Mutations in a nanobody designed against ParE

The binder, a nanobody, covered a surface of the plasmid stabilization system protein ParE formed by two helical stretches and a short N-terminal strand, where aromatic and aliphatic side chains lay among acidic ones. All structures and binding effects were computed, and none was measured. Residues were numbered sequentially along each chain, without an antibody numbering scheme.

Target sequence: MYRISITAQAQAEADAAYAWMYEHISPIFAEKWYQQLFENIETLTRHPNRCPIASESHKFPVEIRELLYGRSKHSKHRILFTVADDVVQILYVRHTARDEEES

Starting binder sequence: QVQLQESGGGLVQAGGSLRLTCALSERPARMYNMGWFRQPPGKEREFVASLRSRDGSTHYTDSVKGRFTISRDNAENTLYLQMNSLKTEDTAVYYCAATDPFSRVRLETVHYWGQGTQVTVSS

Predicted complex (target, then binder):
Amino acid sequence: MYRISITAQAQAEADAAYAWMYEHISPIFAEKWYQQLFENIETLTRHPNRCPIASESHKFPVEIRELLYGRSKHSKHRILFTVADDVVQILYVRHTARDEEES
Amino acid sequence: QVQLQESGGGLVQAGGSLRLTCALSERPARMYNMGWFRQPPGKEREFVASLRSRDGSTHYTDSVKGRFTISRDNAENTLYLQMNSLKTEDTAVYYCAATDPFSRVRLETVHYWGQGTQVTVSS
């Protein structure tokens, strides 16, 4: 099984997404989204290489993979991570709309 | 933005007690692994205690075991450090700390720090 490591950047991005949903949707929605985000990240403790390589992986010195998370386009996020040894390092948590080169 | 604010520090005689409080803004405290660090005069910041968000389990540095108790009140969104049987060696600035639910609370894993509260233990 792999260990999970979350970067400060990924944590900040997750918190920013939470804050946006709290303000513009509801506190209940934001809390559920945050809880489910970490549940999805936990699935990467097993078979993280099942996830496809991210389209922007070439821009990094290491291979970057993506896990899509969300129930709808408005809450759909990309969890971007790399795998080194027995560690899955979560690098970014980014909304899929408007910021994607490819969907 | 997550903000952590410590309070409850002060001057206390050796053998006395203090209760430190860390209030979280903007986010539920239960979303983070949290802890307390301290920085004694002229020394580096060091780990004191931690509380794991998922199961509430606690860990303490050896020098405070049996004397300090970390706890959380989800309704008040507050982390506590109950400090009993205080010693002059406990004199330090105490910092509240938060990290993600998968990381152990360590100096290098902390994502959010409070501004600190001074604890001074006189003989």

At the start, binder CDR1 lay along target Asp15, Tyr18, Glu31 and Tyr34, and Arg54 of CDR2 formed a salt bridge with target Glu42. CDR3 spanned the target's strand (Ile4, Ile6) and nearby helical residues, including Gln11 and Phe38. Each trial was compared with the baseline, the best design up to that point.

In trial 1, R27G/Y32F/F102Y was predicted to make the binder hold the target less tightly. No reliable binding mode emerged. The mutations removed the side chain of Arg27, which had lain against target Asp15 and Tyr18, and the hydroxyl of Tyr32, which had hydrogen-bonded to Asp15. They also added a hydroxyl to Phe102 in a largely nonpolar patch. Any of these could have been responsible.

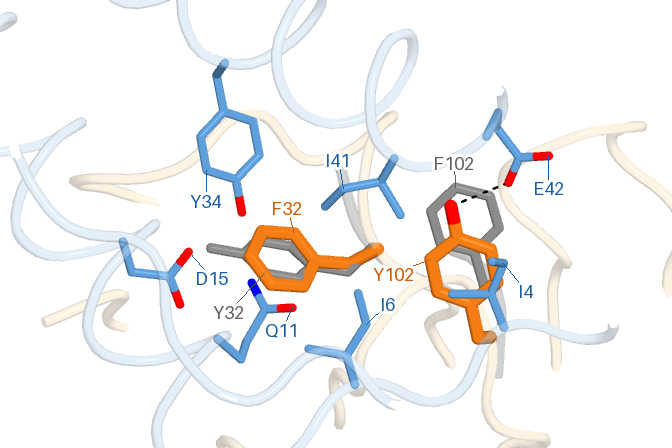
F102Y and Y32F near target Ile4, Ile6, Asp15 and Ile41, with old side chains in gray, new ones in orange and target residues in blue. Only one of the repeated predictions is pictured each time, with dashes for its possible hydrogen bonds; the text follows the consensus of the predictions, so the two can differ.

Given P28T in trial 2, the binder was expected to bind better. Like the proline, Thr28 only grazed target Tyr18, but neighbouring Arg27 left target Asp15 and settled against Tyr22, while binder Met31 lost contact with Tyr18. Removing the rigid proline may have let CDR1 adopt a better fit. P28T entered the baseline.

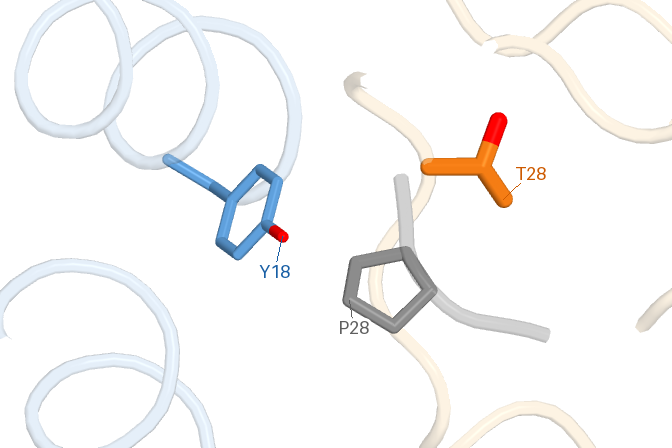
P28T beside target Tyr18, with the old binder laid onto the new pose.

When E26W/R54P/P101R was introduced in trial 3, predicted binding weakened. Trp26 gave a previously unengaged CDR1 position contacts with target Tyr18 and Ala19, and Arg101 touched target Phe38 as the proline had. Pro54, however, could not keep the salt bridge to target Glu42, a plausible cost that was not tested separately.

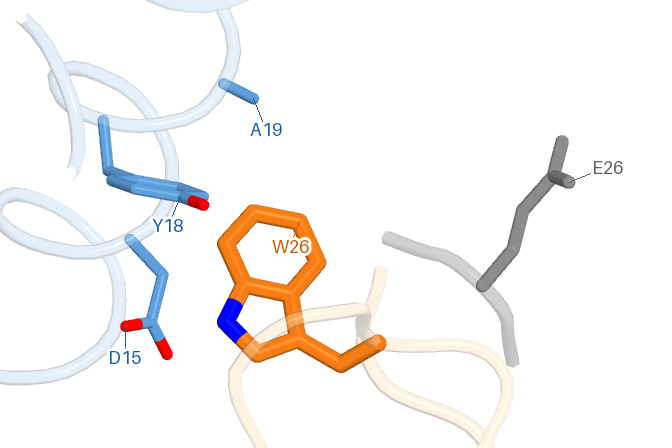
E26W near target Asp15, Tyr18 and Ala19, with the old binder laid onto the new pose.

Trial 4, Y32S/Y112S, gave a much worse predicted binder. Both tyrosines had hydrogen-bonded to target Asp15, and Tyr112 had also rested against Gln11. The variant could not be placed reliably on the target. Serine retains a hydroxyl, but probably lacked the reach and packing surface of the aromatic rings.

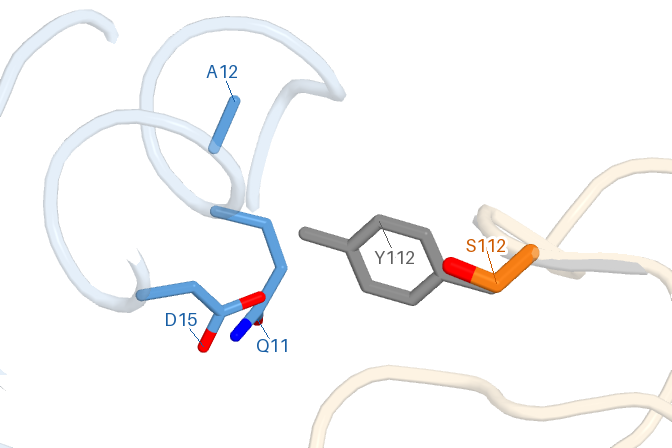
Y112S near target Gln11, Ala12 and Asp15, with the variant laid onto the earlier design's pose.

In trial 5, R30D/R54K made the modelled binder stick far less tightly. Its position on the target became uncertain. Arg30 had only brushed target Glu31, but aspartate there would bring like charges together. Lys54 kept the positive charge that had paired with target Glu42, although with a shorter reach and fewer hydrogen-bond donors than arginine.

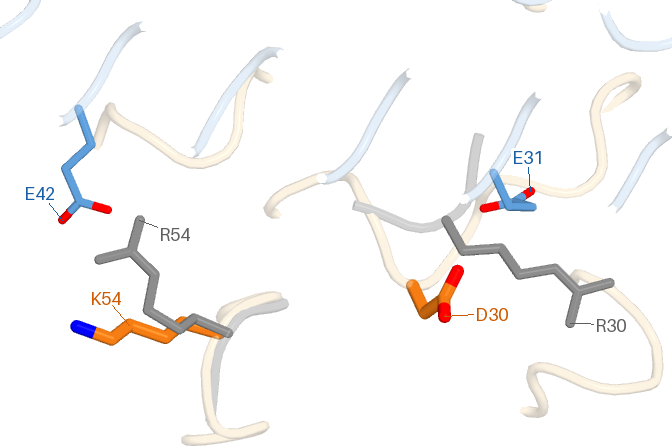
R54K and R30D near target Glu42 and Glu31, with the variant laid onto the earlier design's pose.

With E26T/T28Y/Y112A in trial 6, the binder was expected to bind worse. Position 26 remained free of lasting contacts, while Tyr28 packed against target Asp15, Tyr18 and Tyr34. Ala112 gave up the tyrosine's contact with target Gln11 and its hydrogen bond to Asp15. That loss may have outweighed the new packing, or the larger residue at 28 may itself have fitted poorly.

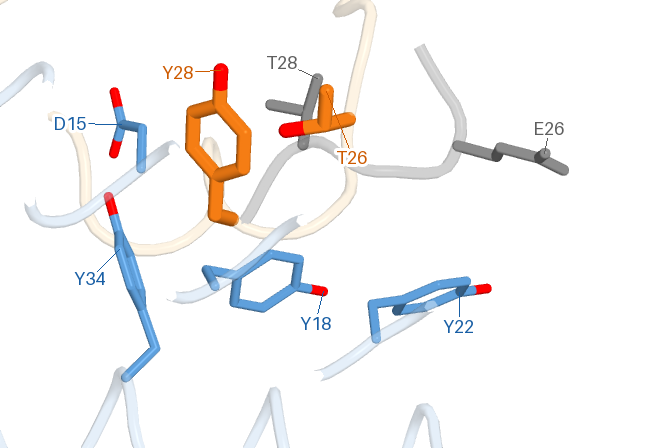
T28Y and E26T near target Asp15, Tyr18, Tyr22 and Tyr34.

On introduction of A29F/D100N/R104V in trial 7, computed binding weakened sharply. No dependable complex was obtained. Ala29 had sat against target Tyr18 and Tyr34, where a phenyl ring might not fit. Asn100 removed a charge beside target Ile6, whereas Arg104 had made no persistent contact. The three effects could not be separated.

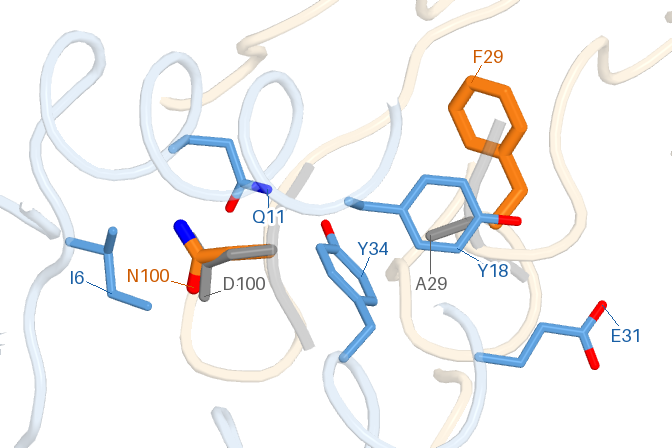
D100N and A29F near target Ile6, Gln11, Tyr18 and Tyr34.

Trial 8, M31W, gave a better predicted binder. Met31 had touched only target Tyr34, whereas Trp31 also reached Gln35 and Phe38. The broad indole ring appeared well suited to this aromatic part of the helix. In CDR3, Asp100 gained a hydrogen bond to the backbone of target Ile6, and His111 gained contact with target Thr7. M31W was carried forward.

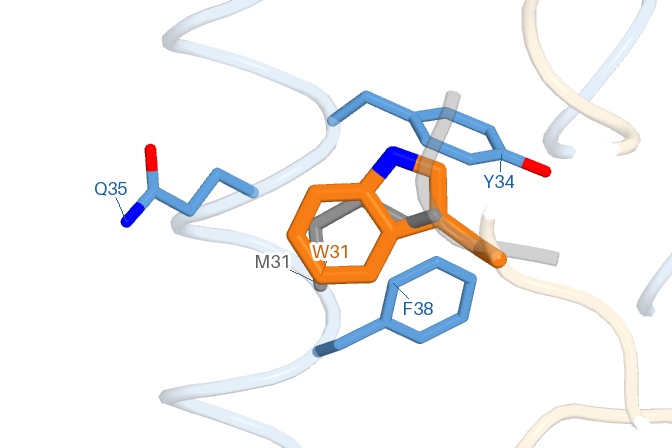
M31W beside target Tyr34, Gln35 and Phe38.

In trial 9, T99I was predicted to loosen the binder's hold. Neither residue at this CDR3 position made a stable contact with the target, but adjacent Asp100 lost its hydrogen bond to the target Ile6 backbone. This suggested an indirect effect on the shape of the loop.

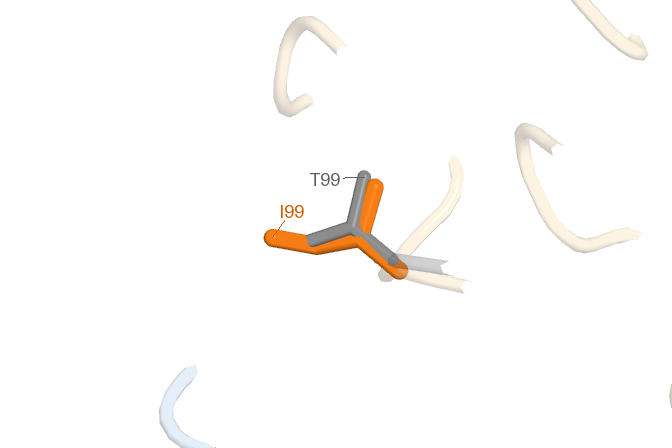
T99I, with no target residue close enough to be drawn.

Given R27F/F102M in trial 10, the binder was expected to bind much worse. Phe27 lay against target Tyr18, Ala19 and Tyr22 but lacked the arginine's hydrogen bond to Tyr22. Met102 touched the same target residues as the phenylalanine: Ile4, Ile6, Phe38, Ile41 and Glu42. Elsewhere, binder Trp31 lost contact with Phe38 and Asp100 lost its bond to Ile6, although Asp100 and His111 now touched target Gln11.

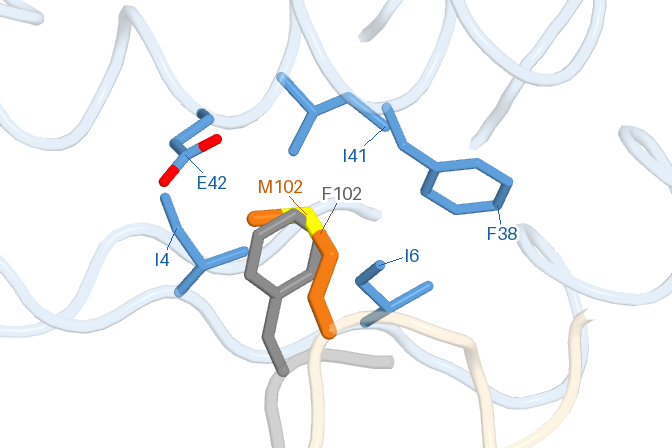
F102M among target Ile4, Ile6, Phe38, Ile41 and Glu42.

When F102M/H111F was introduced in trial 11, predicted binding fell steeply. Met102 no longer reached target Ile41 or Glu42, and binder Trp31 again lost Phe38. Phe111 packed on target Thr7, Ala8 and Gln11 but could not make the histidine's hydrogen bond to the Ile6 backbone. The two methionine variants together suggested that a rigid ring at 102 filled the patch better, although neither isolated that mutation.

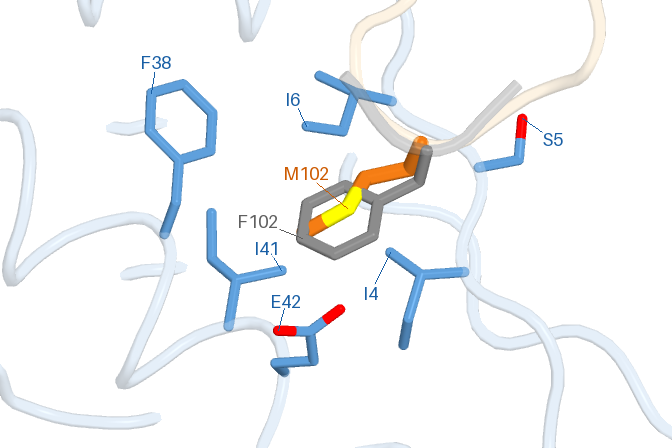
F102M near target Ile4, Ser5, Ile6, Phe38, Ile41 and Glu42.

Trial 12, N33S/E108D, gave an improved binder in the prediction. Both mutations shortened a polar side chain, in CDR1 and CDR3 respectively, and neither position held a contact with the target before or after. The contacts therefore did not explain the gain. Both mutations joined the baseline.

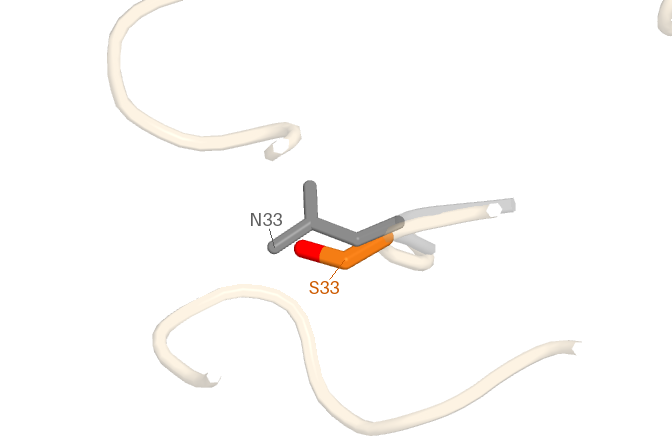
N33S, with no target residue near enough to be shown.

In trial 13, T28K made the modelled binder stick much less tightly. By then, Thr28 had come to hydrogen-bond to target Asp15 and pack against Tyr18 and Tyr34. Lys28 kept the aromatic contacts and formed a salt bridge with Asp15, but binder Arg27 lost its hold on Tyr18 and Tyr22. Binder Val2, Glu26 and His111 made new contacts. The long side chain may have displaced CDR1 at a cost that the charge pair could not repay.

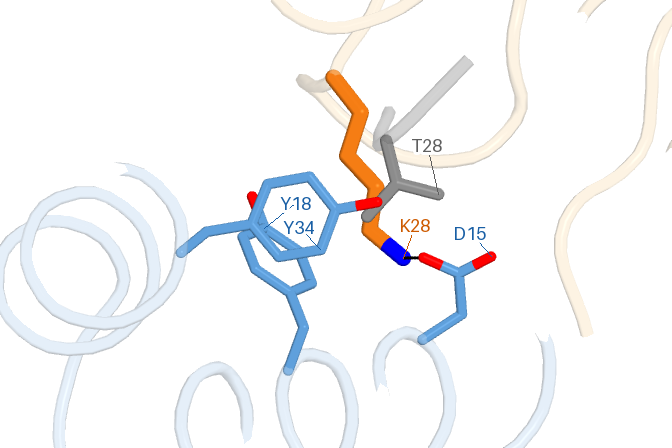
T28K beside target Asp15, Tyr18 and Tyr34.

With T109S in trial 14, the binder was expected to bind about as before. The mutation removed a methyl group from a CDR3 residue that engaged the target in neither form. The baseline was left unchanged.

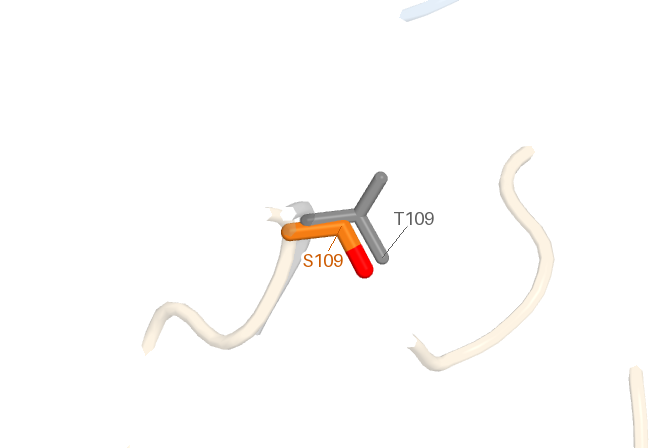
T109S, with no target residue within drawing range.

On introduction of D100S in trial 15, predicted binding became far weaker. Asp100 had packed against target Ile6 and hydrogen-bonded to its backbone, and without it no credible binding mode was found. This single mutation implicated the aspartate directly. Its carboxylate probably secured the strand or organized CDR3 in a way that the shorter, neutral serine could not.

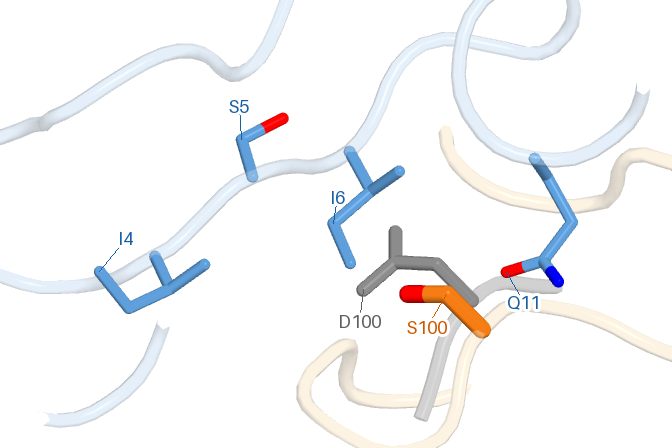
D100S near target Ile4, Ser5, Ile6 and Gln11.

Trial 16, D100L/Y112I, gave a much poorer predicted binder. Again the complex was ill defined. Leucine resembles aspartate in shape, but its side chain could not hydrogen-bond to target Ile6. Tyr112 had only skimmed target Gln11 and Asp15 in this baseline, so position 100 was the likelier cause, consistent with the serine and asparagine variants.

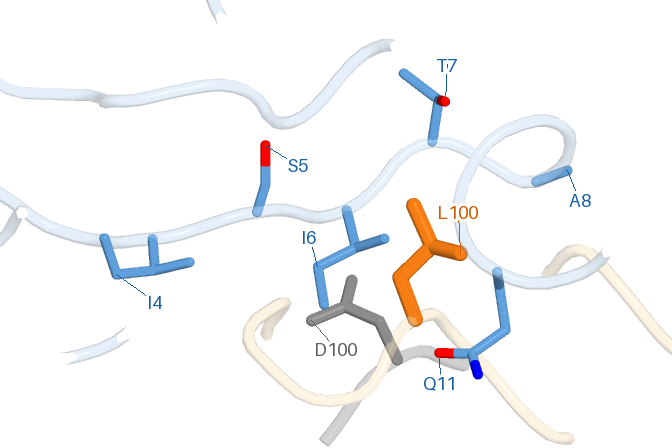
D100L near target Ser5, Ile6, Thr7 and Gln11, with the variant laid onto the earlier design's pose.

In trial 17, S53A/T99I/T109S was predicted to tighten binding. None of these CDR2 and CDR3 positions contacted the target steadily before or after. However, the backbone of binder Trp31 gained a hydrogen bond to target Gln11, Tyr32 packed on Asp15, and Pro101 reached Ile6, while Thr28 lost its hydrogen bond to Asp15. T99I alone had been unfavorable on an earlier baseline and T109S alone neutral, so the gain could have come from S53A or from the combination. All three were carried forward.

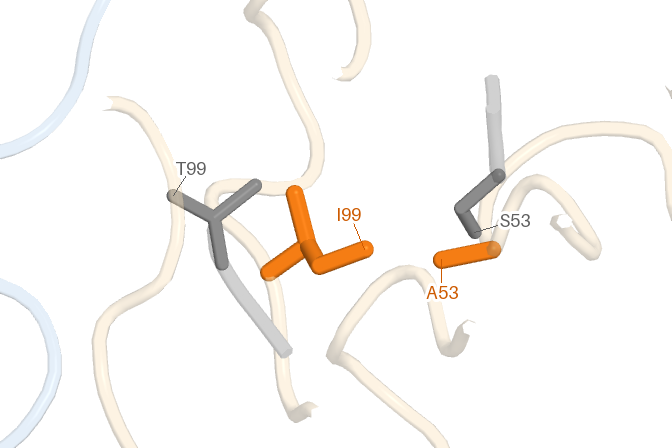
S53A and T99I, with no target residue close enough to appear.

Given R27I/Y32N/P101T in trial 18, the binder was expected to bind far worse. Its pose shifted. Ile27 lost the arginine's hold on target Tyr22, and Asn32 lost the tyrosine's contacts with Gln11 and Asp15. Thr101 merely grazed target Tyr18, whereas the proline had packed on Ile6, Gln11 and Phe38. Binder Thr28 and Trp31 also lost contacts, suggesting that several supports had been removed at once.

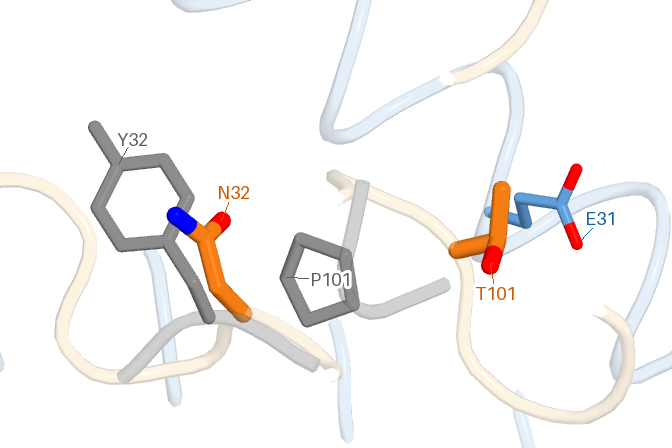
P101T and Y32N with target Glu31, the old binder laid onto the new pose.

When Y32Q was introduced in trial 19, computed binding weakened greatly. Gln32 still hydrogen-bonded to target Asp15, but the ring's packing against Gln11 and Asp15 was gone. Binder Thr28 lost target Tyr34, and new contacts from Arg30 and Trp31 to target Glu31, and from His111 to Gln11, did not compensate. A hydrogen bond alone thus seemed insufficient. Because the phenylalanine, serine and asparagine variants also fared poorly, albeit with other mutations, both ring and hydroxyl may have mattered.

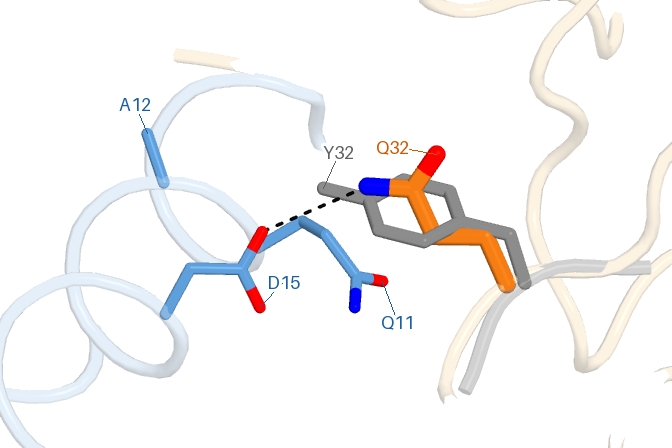
Y32Q beside target Gln11, Ala12 and Asp15.

The best design was that of trial 17, carrying P28T/M31W/N33S/S53A/T99I/E108D/T109S. It had a well-defined modelled interface and was predicted to bind far better than the starting binder.

Final binder sequence: QVQLQESGGGLVQAGGSLRLTCALSERTARWYSMGWFRQPPGKEREFVASLRARDGSTHYTDSVKGRFTISRDNAENTLYLQMNSLKTEDTAVYYCAAIDPFSRVRLDSVHYWGQGTQVTVSS

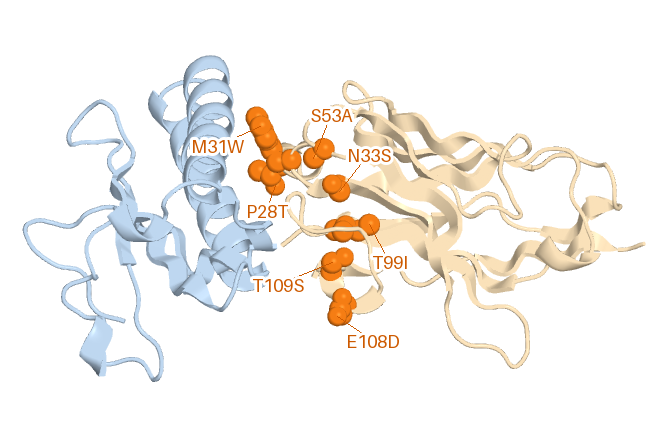
The whole final complex, with the target in pale blue, the binder in pale orange and side chains that differ from the start as orange spheres.

Overall, the predictions favored aromatic packing on this target, supported by well-placed hydrogen bonds. The clearest preferences were for binder Trp31 across target Tyr34, Gln35 and Phe38, Tyr32 against Gln11 and Asp15, Asp100 at the Ile6 backbone, and a compact threonine at 28 beside Tyr18. Less direct evidence, from combined mutations, supported keeping binder Phe102 and Pro101 on the nonpolar patch around target Ile6 and Phe38, His111 at the strand, and Arg27, Arg30 and Arg54 facing target Tyr22, Glu31 and Glu42, respectively. The predictions argued against replacing Asp100, exchanging the rings at 32 or 102 for flexible side chains, placing a long residue at 28, or setting an acid opposite target Glu31. Added contacts did not ensure better predicted binding, and mutations outside the contact surface were best judged in combination with the rest of the sequence.